# Mutations at the interface of an antibody Fv with an anti-sigma factor antagonist

The target was an anti-sigma factor antagonist from Planctomycetota.

Target sequence: MPKRRRDVEFKEQKVGAVLVLRPEGPLKADSAEDLKNRMTQAMGESLGRCVLDASAIQFIDSRGLETLLEINEAVAQTGHLLKLCGANETVREVLDLTQLAAQFEQFPDVSSAVRSFL

Starting Fv, with each chain numbered sequentially: VH: QVQLQESGPGLVKPSETLSLTCTVSGGSINRGQFSWVRQPPGKGLEWIGYIVVLEITRYNPSLKSRLTISVDMSKSQFSLTLSSATAADTAVYYCARAEGEELGGVLLYWGQGTLVTVSS VL: DIVMTQSPLSLPVTPGEPASISCRSSQSLLLSQGKNFLAWYLQKPGQSPQLLIYLASNRLSGVPDRFSGSGSGTDFTLKISRVEAEDVGVYYCMQNYQFPATFGQGTRLEIK

This is the structural model for those sequences.
Amino acid sequence: MPKRRRDVEFKEQKVGAVLVLRPEGPLKADSAEDLKNRMTQAMGESLGRCVLDASAIQFIDSRGLETLLEINEAVAQTGHLLKLCGANETVREVLDLTQLAAQFEQFPDVSSAVRSFL
Amino acid sequence: QVQLQESGPGLVKPSETLSLTCTVSGGSINRGQFSWVRQPPGKGLEWIGYIVVLEITRYNPSLKSRLTISVDMSKSQFSLTLSSATAADTAVYYCARAEGEELGGVLLYWGQGTLVTVSS
Amino acid sequence: DIVMTQSPLSLPVTPGEPASISCRSSQSLLLSQGKNFLAWYLQKPGQSPQLLIYLASNRLSGVPDRFSGSGSGTDFTLKISRVEAEDVGVYYCMQNYQFPATFGQGTRLEIK
Repeated sequence: MPKRRRDVEFKEQKVGAVLVLRPEGPLKADSAEDLKNRMTQAMGESLGRCVLDASAIQFIDSRGLETLLEINEAVAQTGHLLKLCGANETVREVLDLTQLAAQFEQFPDVSSAVRSFL
Repeated sequence: QVQLQESGPGLVKPSETLSLTCTVSGGSINRGQFSWVRQPPGKGLEWIGYIVVLEITRYNPSLKSRLTISVDMSKSQFSLTLSSATAADTAVYYCARAEGEELGGVLLYWGQGTLVTVSS
Repeated sequence: DIVMTQSPLSLPVTPGEPASISCRSSQSLLLSQGKNFLAWYLQKPGQSPQLLIYLASNRLSGVPDRFSGSGSGTDFTLKISRVEAEDVGVYYCMQNYQFPATFGQGTRLEIK
């Protein structure tokens, strides 16, 4: 069986009714599929009250970004947009270069993202 | 100032591929989000898809199976192909560029539009 | 897809009089940070659309101050305080909250 070194690991926590998901590792083809699957579950469990904590994502490639867009579309059907927090300079630069930043609600940290549901 | 100009054939036969090119000047094509929008005669506007610098594309689900948007950085152009054209694809086609987060990602810069008629 | 519904679809106006155009979305366009992802465009006869209002209420630089946008959530209004001949055309609201972006049916403003 292949090693799982390239797979993203996930840390999860609940803050009130909000589920915070923190992938750890780069967001690219293999890890993007895992993230999409977990986010789909999380949306059902939290009735759309989810936060993606990007603070442990080192970089994102084109497949990873496409997956975030797909996740955002699914979240939008619950009446919310994907809430993204903690993105590093590399991830923020990709969003700027692509002019996709406006498609996400971005926050500096988990606390501010969670408070935005109030 | 960013300027966009559509080009391509004005007449397409049914079942053939509709192809258009947008030439971008006065700004860089290696950054930003570039869209195609169409307007059937006498009707409203339909956003059909976009491409961004990493060659990520998003397509209106109604057209996704027939639609390809691509970019040629060396020519400062992006292109649209829509296969298996029908009379329902007759429209004025616009290319447009989205503006950044301050404006909410709206389509700010538009080409002048080009009419494509799908007719035998 | 979010459905955008405009009324009226035809709006004849006497020059100098006010005009009001309504836009309703099938779901809220309001983000938690207070922004409404709603834009207004004018398409003058024979021209491509031009942006007038972004984020529901902000006039684009160069747009006359007789244009104003208001509303939140699902109900939005574009007002022209004093219609001029150059305002003739079709007005579209557009949501950019959710992919794909969608437009209202258009309101044709004409001078009577």

All structures and binding outcomes described here were computed rather than measured.

## Heavy-chain CDR-H1 and CDR-H2

Trial 1 introduced heavy-chain G32M in CDR-H1, where the backbone of Gly32 was hydrogen-bonded to that of target Leu97. The mutation was predicted to leave the Fv less able to bind the target, and it was discarded. The variant could not be placed reliably on the target, so its contacts were unknown. A close approach between backbones may leave little room for a side chain.

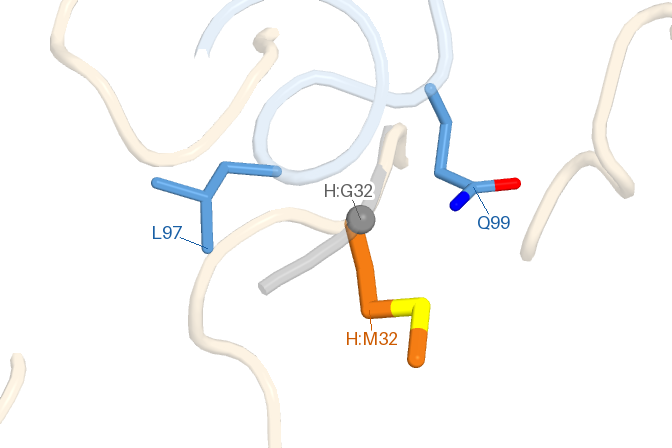
Heavy-chain G32M overlaid on the parent's pose near target Leu97 and Gln99, with the old side chain in gray, the new one in orange and target residues in blue. Each close-up shows one of several predicted models, with close polar atoms joined by dashes; the text counts only contacts that most of the models share.

Trial 2 introduced heavy-chain V52T in CDR-H2, where Val52 rested against target Thr98 and Leu100. In the predictions, the mutant looked like a large improvement, and it became the parent. Thr52 touched the same residues, while heavy-chain Val53 lost its contact with target Thr98. Threonine keeps the branched shape of valine but replaces a methyl with a hydroxyl, which may suit this partly polar patch. No new hydrogen bond appeared, however, and the contacts did not explain the size of the gain.

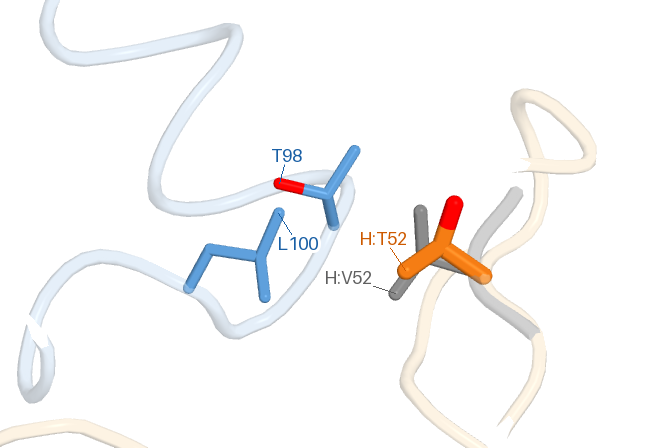
Heavy-chain V52T with target Thr98 and Leu100.

Trial 3 tested heavy-chain V53A at the adjacent position, where valine lay against target Leu97. The variant's affinity was estimated to be close to that of the parent, and Val53 was retained. Ala53 still reached Leu97, suggesting that the extra bulk of valine contributed little.

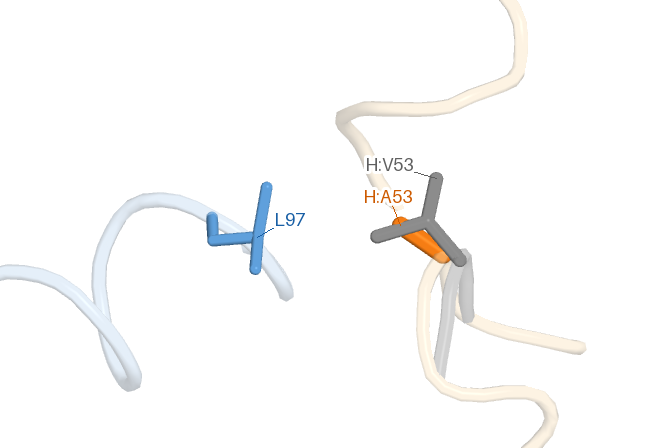
Heavy-chain V53A with target Leu97.

Trial 4 combined the heavy-chain mutations G32D/R58K. Gly32 made the backbone hydrogen bond to target Leu97, while Arg58 in CDR-H2 contacted target Leu69 and formed a salt bridge with Glu73. The pair was expected to leave the Fv far less able to bind and was not kept. No dependable model of the complex emerged. Aspartate may have crowded the backbone contact, and lysine, although still positive, lacks the reach and broad hydrogen-bonding tip of arginine. The two effects could not be separated.

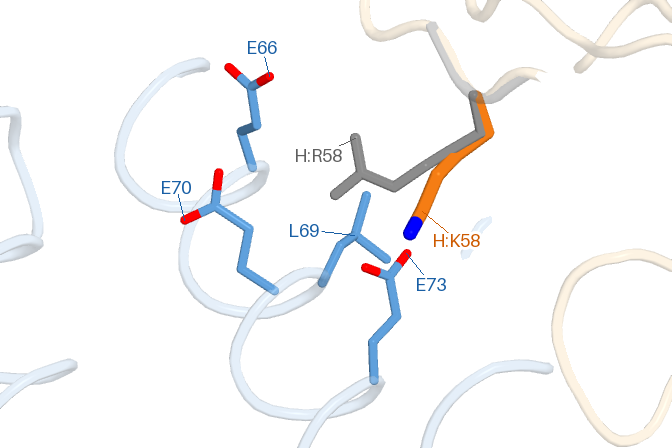
Heavy-chain R58K overlaid on the parent's pose, with target Glu66, Leu69, Glu70 and Glu73.

## CDR-L1, CDR-L3 and the heavy-chain loops

Trial 5 paired heavy-chain R58N with light-chain S32E. Arg58 engaged target Leu69 and Glu73, while Ser32 in CDR-L1 hydrogen-bonded to target Lys83 and Glu105 and touched Ser116. As modelled, the double mutant looked like a large step backward, and the parent was unchanged. Its position on the target was uncertain. Asparagine removed the positive charge facing Glu73, and glutamate would bring a negative charge near Glu105, so either mutation could have been responsible.

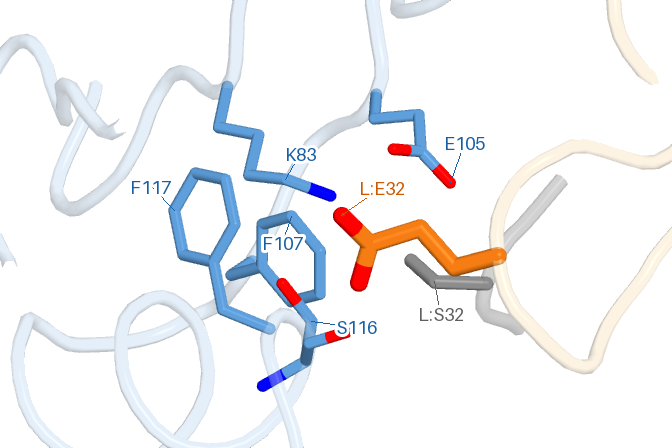
Light-chain S32E overlaid on the parent's pose, with target Lys83, Glu105, Phe107, Ser116 and Phe117.

Trial 6 introduced light-chain Y97L in CDR-L3. Tyr97 lay against target Leu81 and hydrogen-bonded to the backbone of Gly79. The estimated affinity was about the same as the parent's, and the mutation was not carried forward. Leu97 kept the Leu81 contact without the hydrogen bond, and light-chain Gln33 gained a backbone hydrogen bond to target Glu105. The tyrosine hydroxyl appeared dispensable, although the new bond may have offset its loss.

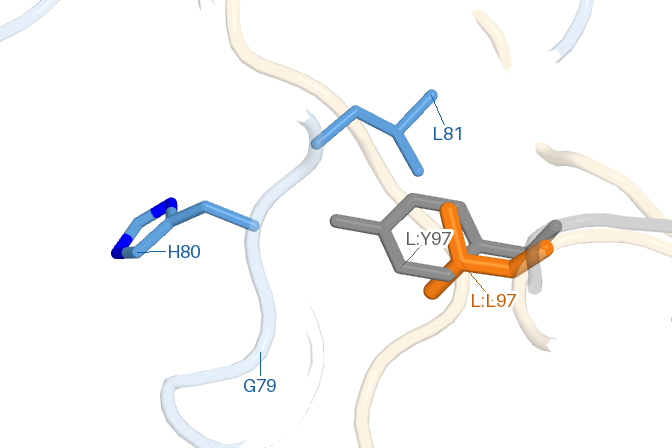
Light-chain Y97L with target Gly79, His80 and Leu81.

Trial 7 tested heavy-chain G32L, again replacing the glycine bonded to the backbone of target Leu97. The variant was predicted to be less able to bind and was set aside. Leu32 lost that bond and only grazed target Leu97, Thr98 and Gln99. Heavy-chain Arg31 gained a salt bridge with target Glu93, while light-chain Ser32 lost its hydrogen bond to target Lys83. Together with the methionine and aspartate variants, this suggested that a sizeable side chain here holds the backbones apart.

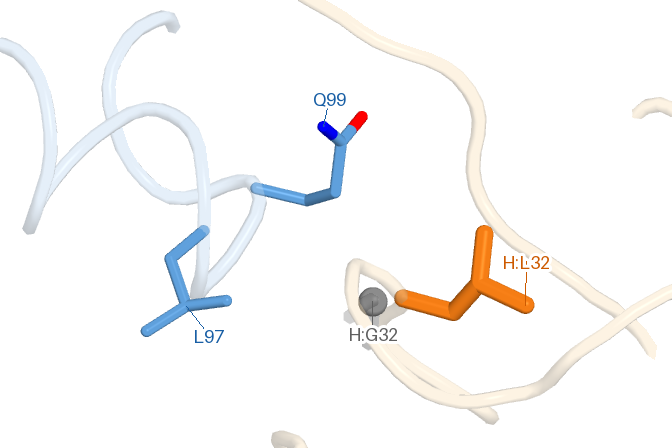
Heavy-chain G32L with target Leu97 and Gln99.

Trial 8 paired heavy-chain Y50I with light-chain F37V. Tyr50 in CDR-H2 contacted target Leu100 and hydrogen-bonded to Gln103, and Phe37 in CDR-L1 sat against target Ala102. Computationally, the mutant looked like a major setback, and it was dropped. No bound arrangement could be assigned with confidence. Smaller branched side chains may have failed to fill the space left by the rings, and isoleucine cannot replace the hydrogen bond to Gln103, but neither mutation was tested alone.

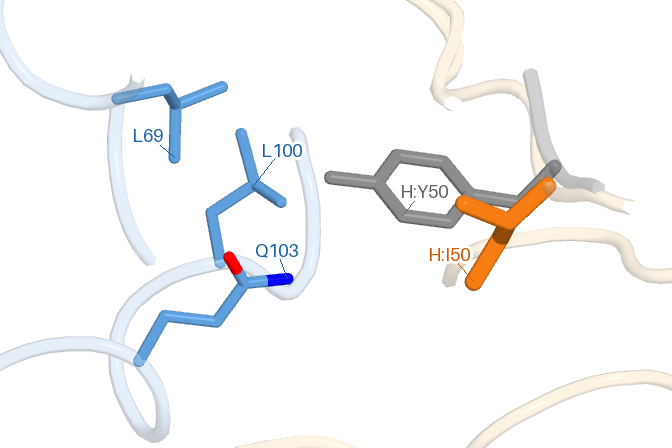
Heavy-chain Y50I overlaid on the parent's pose, with target Leu69, Leu100 and Gln103.

Trial 9 introduced light-chain S32Y. The serine bonded to target Lys83 and Glu105 through its side chain and to Glu105 through its backbone, and it also touched Ser116. Affinity was estimated to be similar to that of the parent, which was retained. Tyr32 kept only the backbone bond and lay against target Arg115 and Ser116, while heavy-chain Arg58 gained a hydrogen bond to the backbone of target Glu66. The added contacts plausibly compensated for those lost.

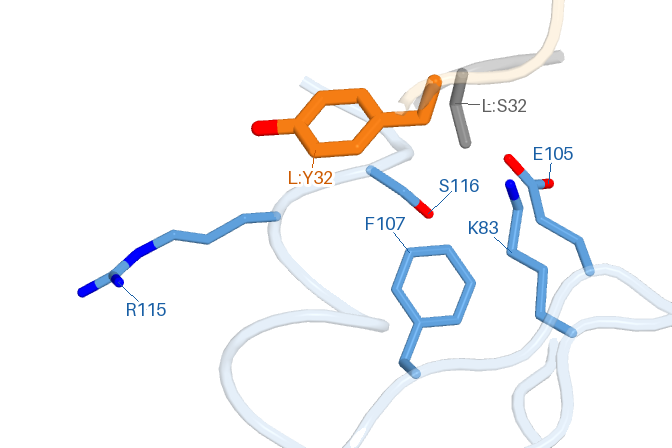
Light-chain S32Y with target Lys83, Glu105, Phe107, Arg115 and Ser116.

## The surfaces around target Gln99 and Leu81

Trial 10 combined heavy-chain E99G with light-chain Y97F. Glu99 in CDR-H3 made only marginal contact with target Gln99, while Tyr97 bonded to the target Gly79 backbone and touched Leu81. The pair was predicted to leave the Fv better able to bind, and the variant became the parent.

Heavy-chain Gly99, Ala98 and Gln33 all gained backbone hydrogen bonds to target Gln99, whereas heavy-chain Gly100 lost its own. Light-chain Phe97 settled against target Gly79 and His80. Heavy-chain Arg31 added a bond to the target Asp96 backbone, and heavy-chain Arg58 lost contact with target Leu69. Glycine may have let CDR-H3 fit more closely around Gln99, but the gain could not be assigned to either mutation alone.

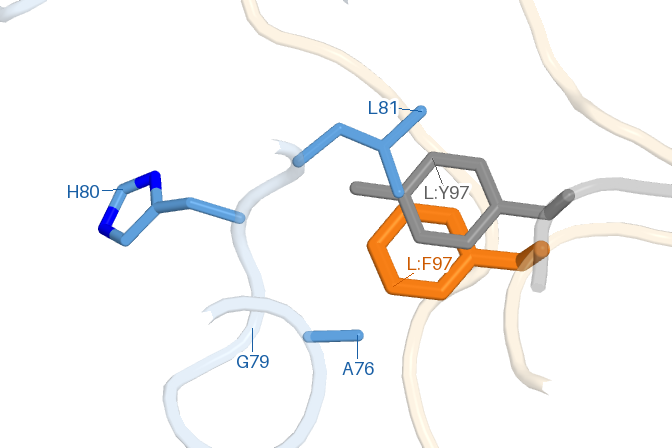
Light-chain Y97F with target Ala76, Gly79, His80 and Leu81.

Trial 11 paired heavy-chain R31Y with light-chain F97I. Arg31 in CDR-H1 formed a salt bridge with target Asp96, bonded to its backbone and touched Leu97, while Phe97 contacted target Gly79 and His80. In the predictions, this mutant looked like a step backward, and it was not kept. Tyr31 retained only the Leu97 contact, and Ile97 touched target Leu81 instead of Gly79 and His80. Elsewhere, hydrogen bonds to target Lys83 and Glu105 and a contact with Ala102 were lost, while a contact with Ala76 was gained. Losing the charge pairing with Asp96 was a plausible cause, although the isoleucine may also have contributed.

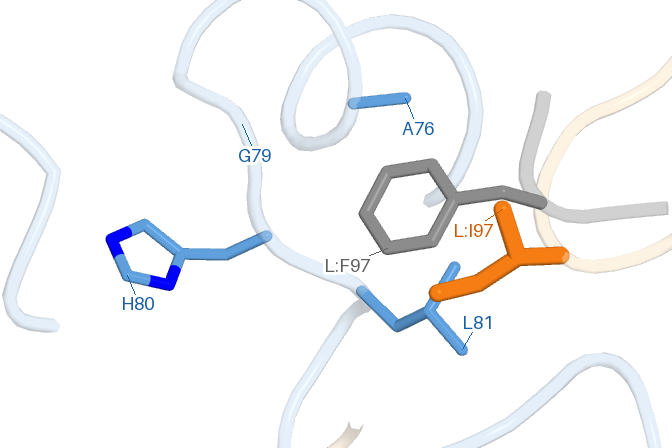
Light-chain F97I with target Ala76, Gly79, His80 and Leu81.

Trial 12 introduced light-chain L31T in CDR-L1, where leucine lay against target Leu81 and Glu105. The variant's affinity was estimated to be higher than the parent's, and it became the new parent. Thr31 preserved both contacts and added a hydrogen bond to Glu105. Light-chain Gln33 also gained contact with that glutamate, while light-chain Ser32 lost its side-chain bond to it. Threonine probably suited this mixed surface by offering a methyl group for nonpolar contact and a hydroxyl for the carboxylate.

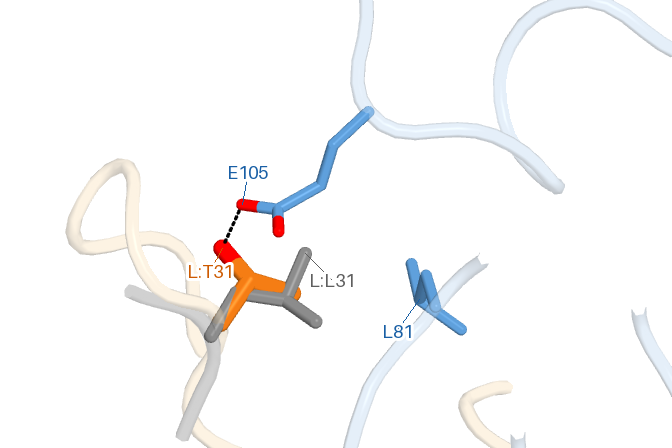
Light-chain L31T with target Leu81 and Glu105.

Trial 13 combined heavy-chain Q33L with light-chain F97Y. Gln33 in CDR-H1 hydrogen-bonded to target Gln99 through both backbone and side chain, and Phe97 now contacted target Gly79, His80 and Leu81. The variant was expected to be far less able to bind and was discarded. The modelled complex was too uncertain to yield contacts. Because earlier parents had accommodated light-chain Tyr97, loss of the glutamine amide seemed the likelier cause, although this trial did not isolate it.

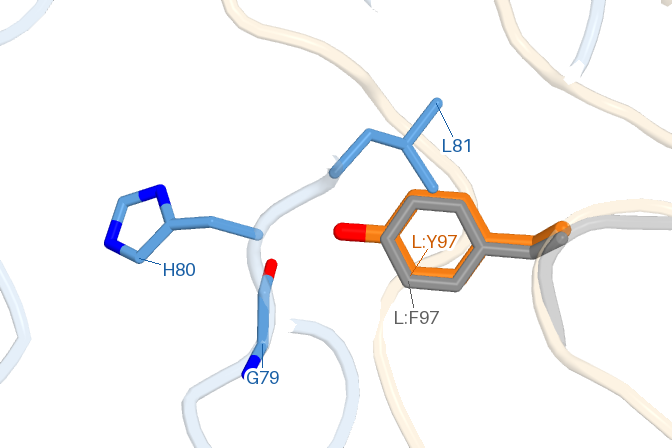
Light-chain F97Y overlaid on the parent's pose, with target Gly79, His80 and Leu81.

Trial 14 introduced light-chain F37Y, where phenylalanine rested against target Leu81 and Ala102. As modelled, the mutant looked essentially neutral, and Phe37 was retained. Tyr37 kept both contacts and added a hydrogen bond to the Ala102 backbone. That bond may only have repaid the cost of removing water from the hydroxyl.

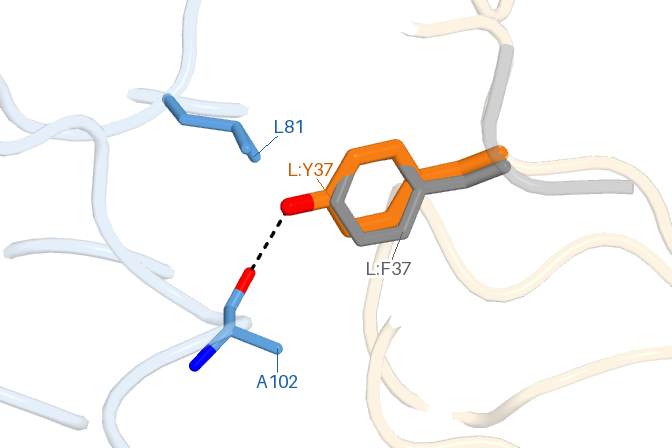
Light-chain F37Y with target Leu81 and Ala102.

## The interface as a whole

The best design came from trial 12 and carried heavy-chain V52T/E99G and light-chain L31T/Y97F. It was predicted to bind far better than the starting Fv, and its interface was modelled with confidence.

Final sequence: VH: QVQLQESGPGLVKPSETLSLTCTVSGGSINRGQFSWVRQPPGKGLEWIGYITVLEITRYNPSLKSRLTISVDMSKSQFSLTLSSATAADTAVYYCARAGGEELGGVLLYWGQGTLVTVSS VL: DIVMTQSPLSLPVTPGEPASISCRSSQSLLTSQGKNFLAWYLQKPGQSPQLLIYLASNRLSGVPDRFSGSGSGTDFTLKISRVEAEDVGVYYCMQNFQFPATFGQGTRLEIK

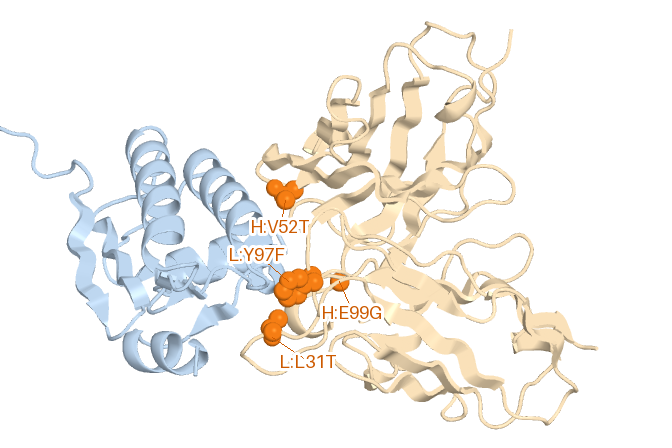
The final complex, with the target in pale blue, the Fv in pale orange and side chains that differ from the start as orange spheres.

In the heavy chain, the predictions favored a close, hydrogen-bonded fit to the target stretch from Asp96 to Gln103. This meant a positive Arg31 opposite target Asp96, glycine at position 32 against Leu97, an amide at position 33 beside Gln99, and tyrosine at position 50 spanning Leu100 and Gln103. Threonine was strongly preferred to valine at position 52, whereas position 53 accepted valine or alanine. Heavy-chain Gly99 offered its backbone to target Gln99, and Arg58 paired with target Glu70 and Glu73. Support for heavy-chain positions 31, 33, 50, 58 and 99 came only from paired mutations.

In the light chain, the predictions favored a small hydroxyl-bearing side chain at position 31, next to target Leu81 and Glu105. Position 32 accepted serine or tyrosine, position 37 accepted phenylalanine or tyrosine, and position 97 accommodated an aromatic ring or leucine against the target Gly79–Leu81 loop.

The predictions argued most directly against adding bulk at heavy-chain Gly32. With the uncertainty that attends paired mutations, they also disfavored replacing heavy-chain Arg31, Gln33 or Arg58, shrinking the rings of heavy-chain Tyr50 and light-chain Phe37, and placing an acidic residue at light-chain position 32 beside target Glu105.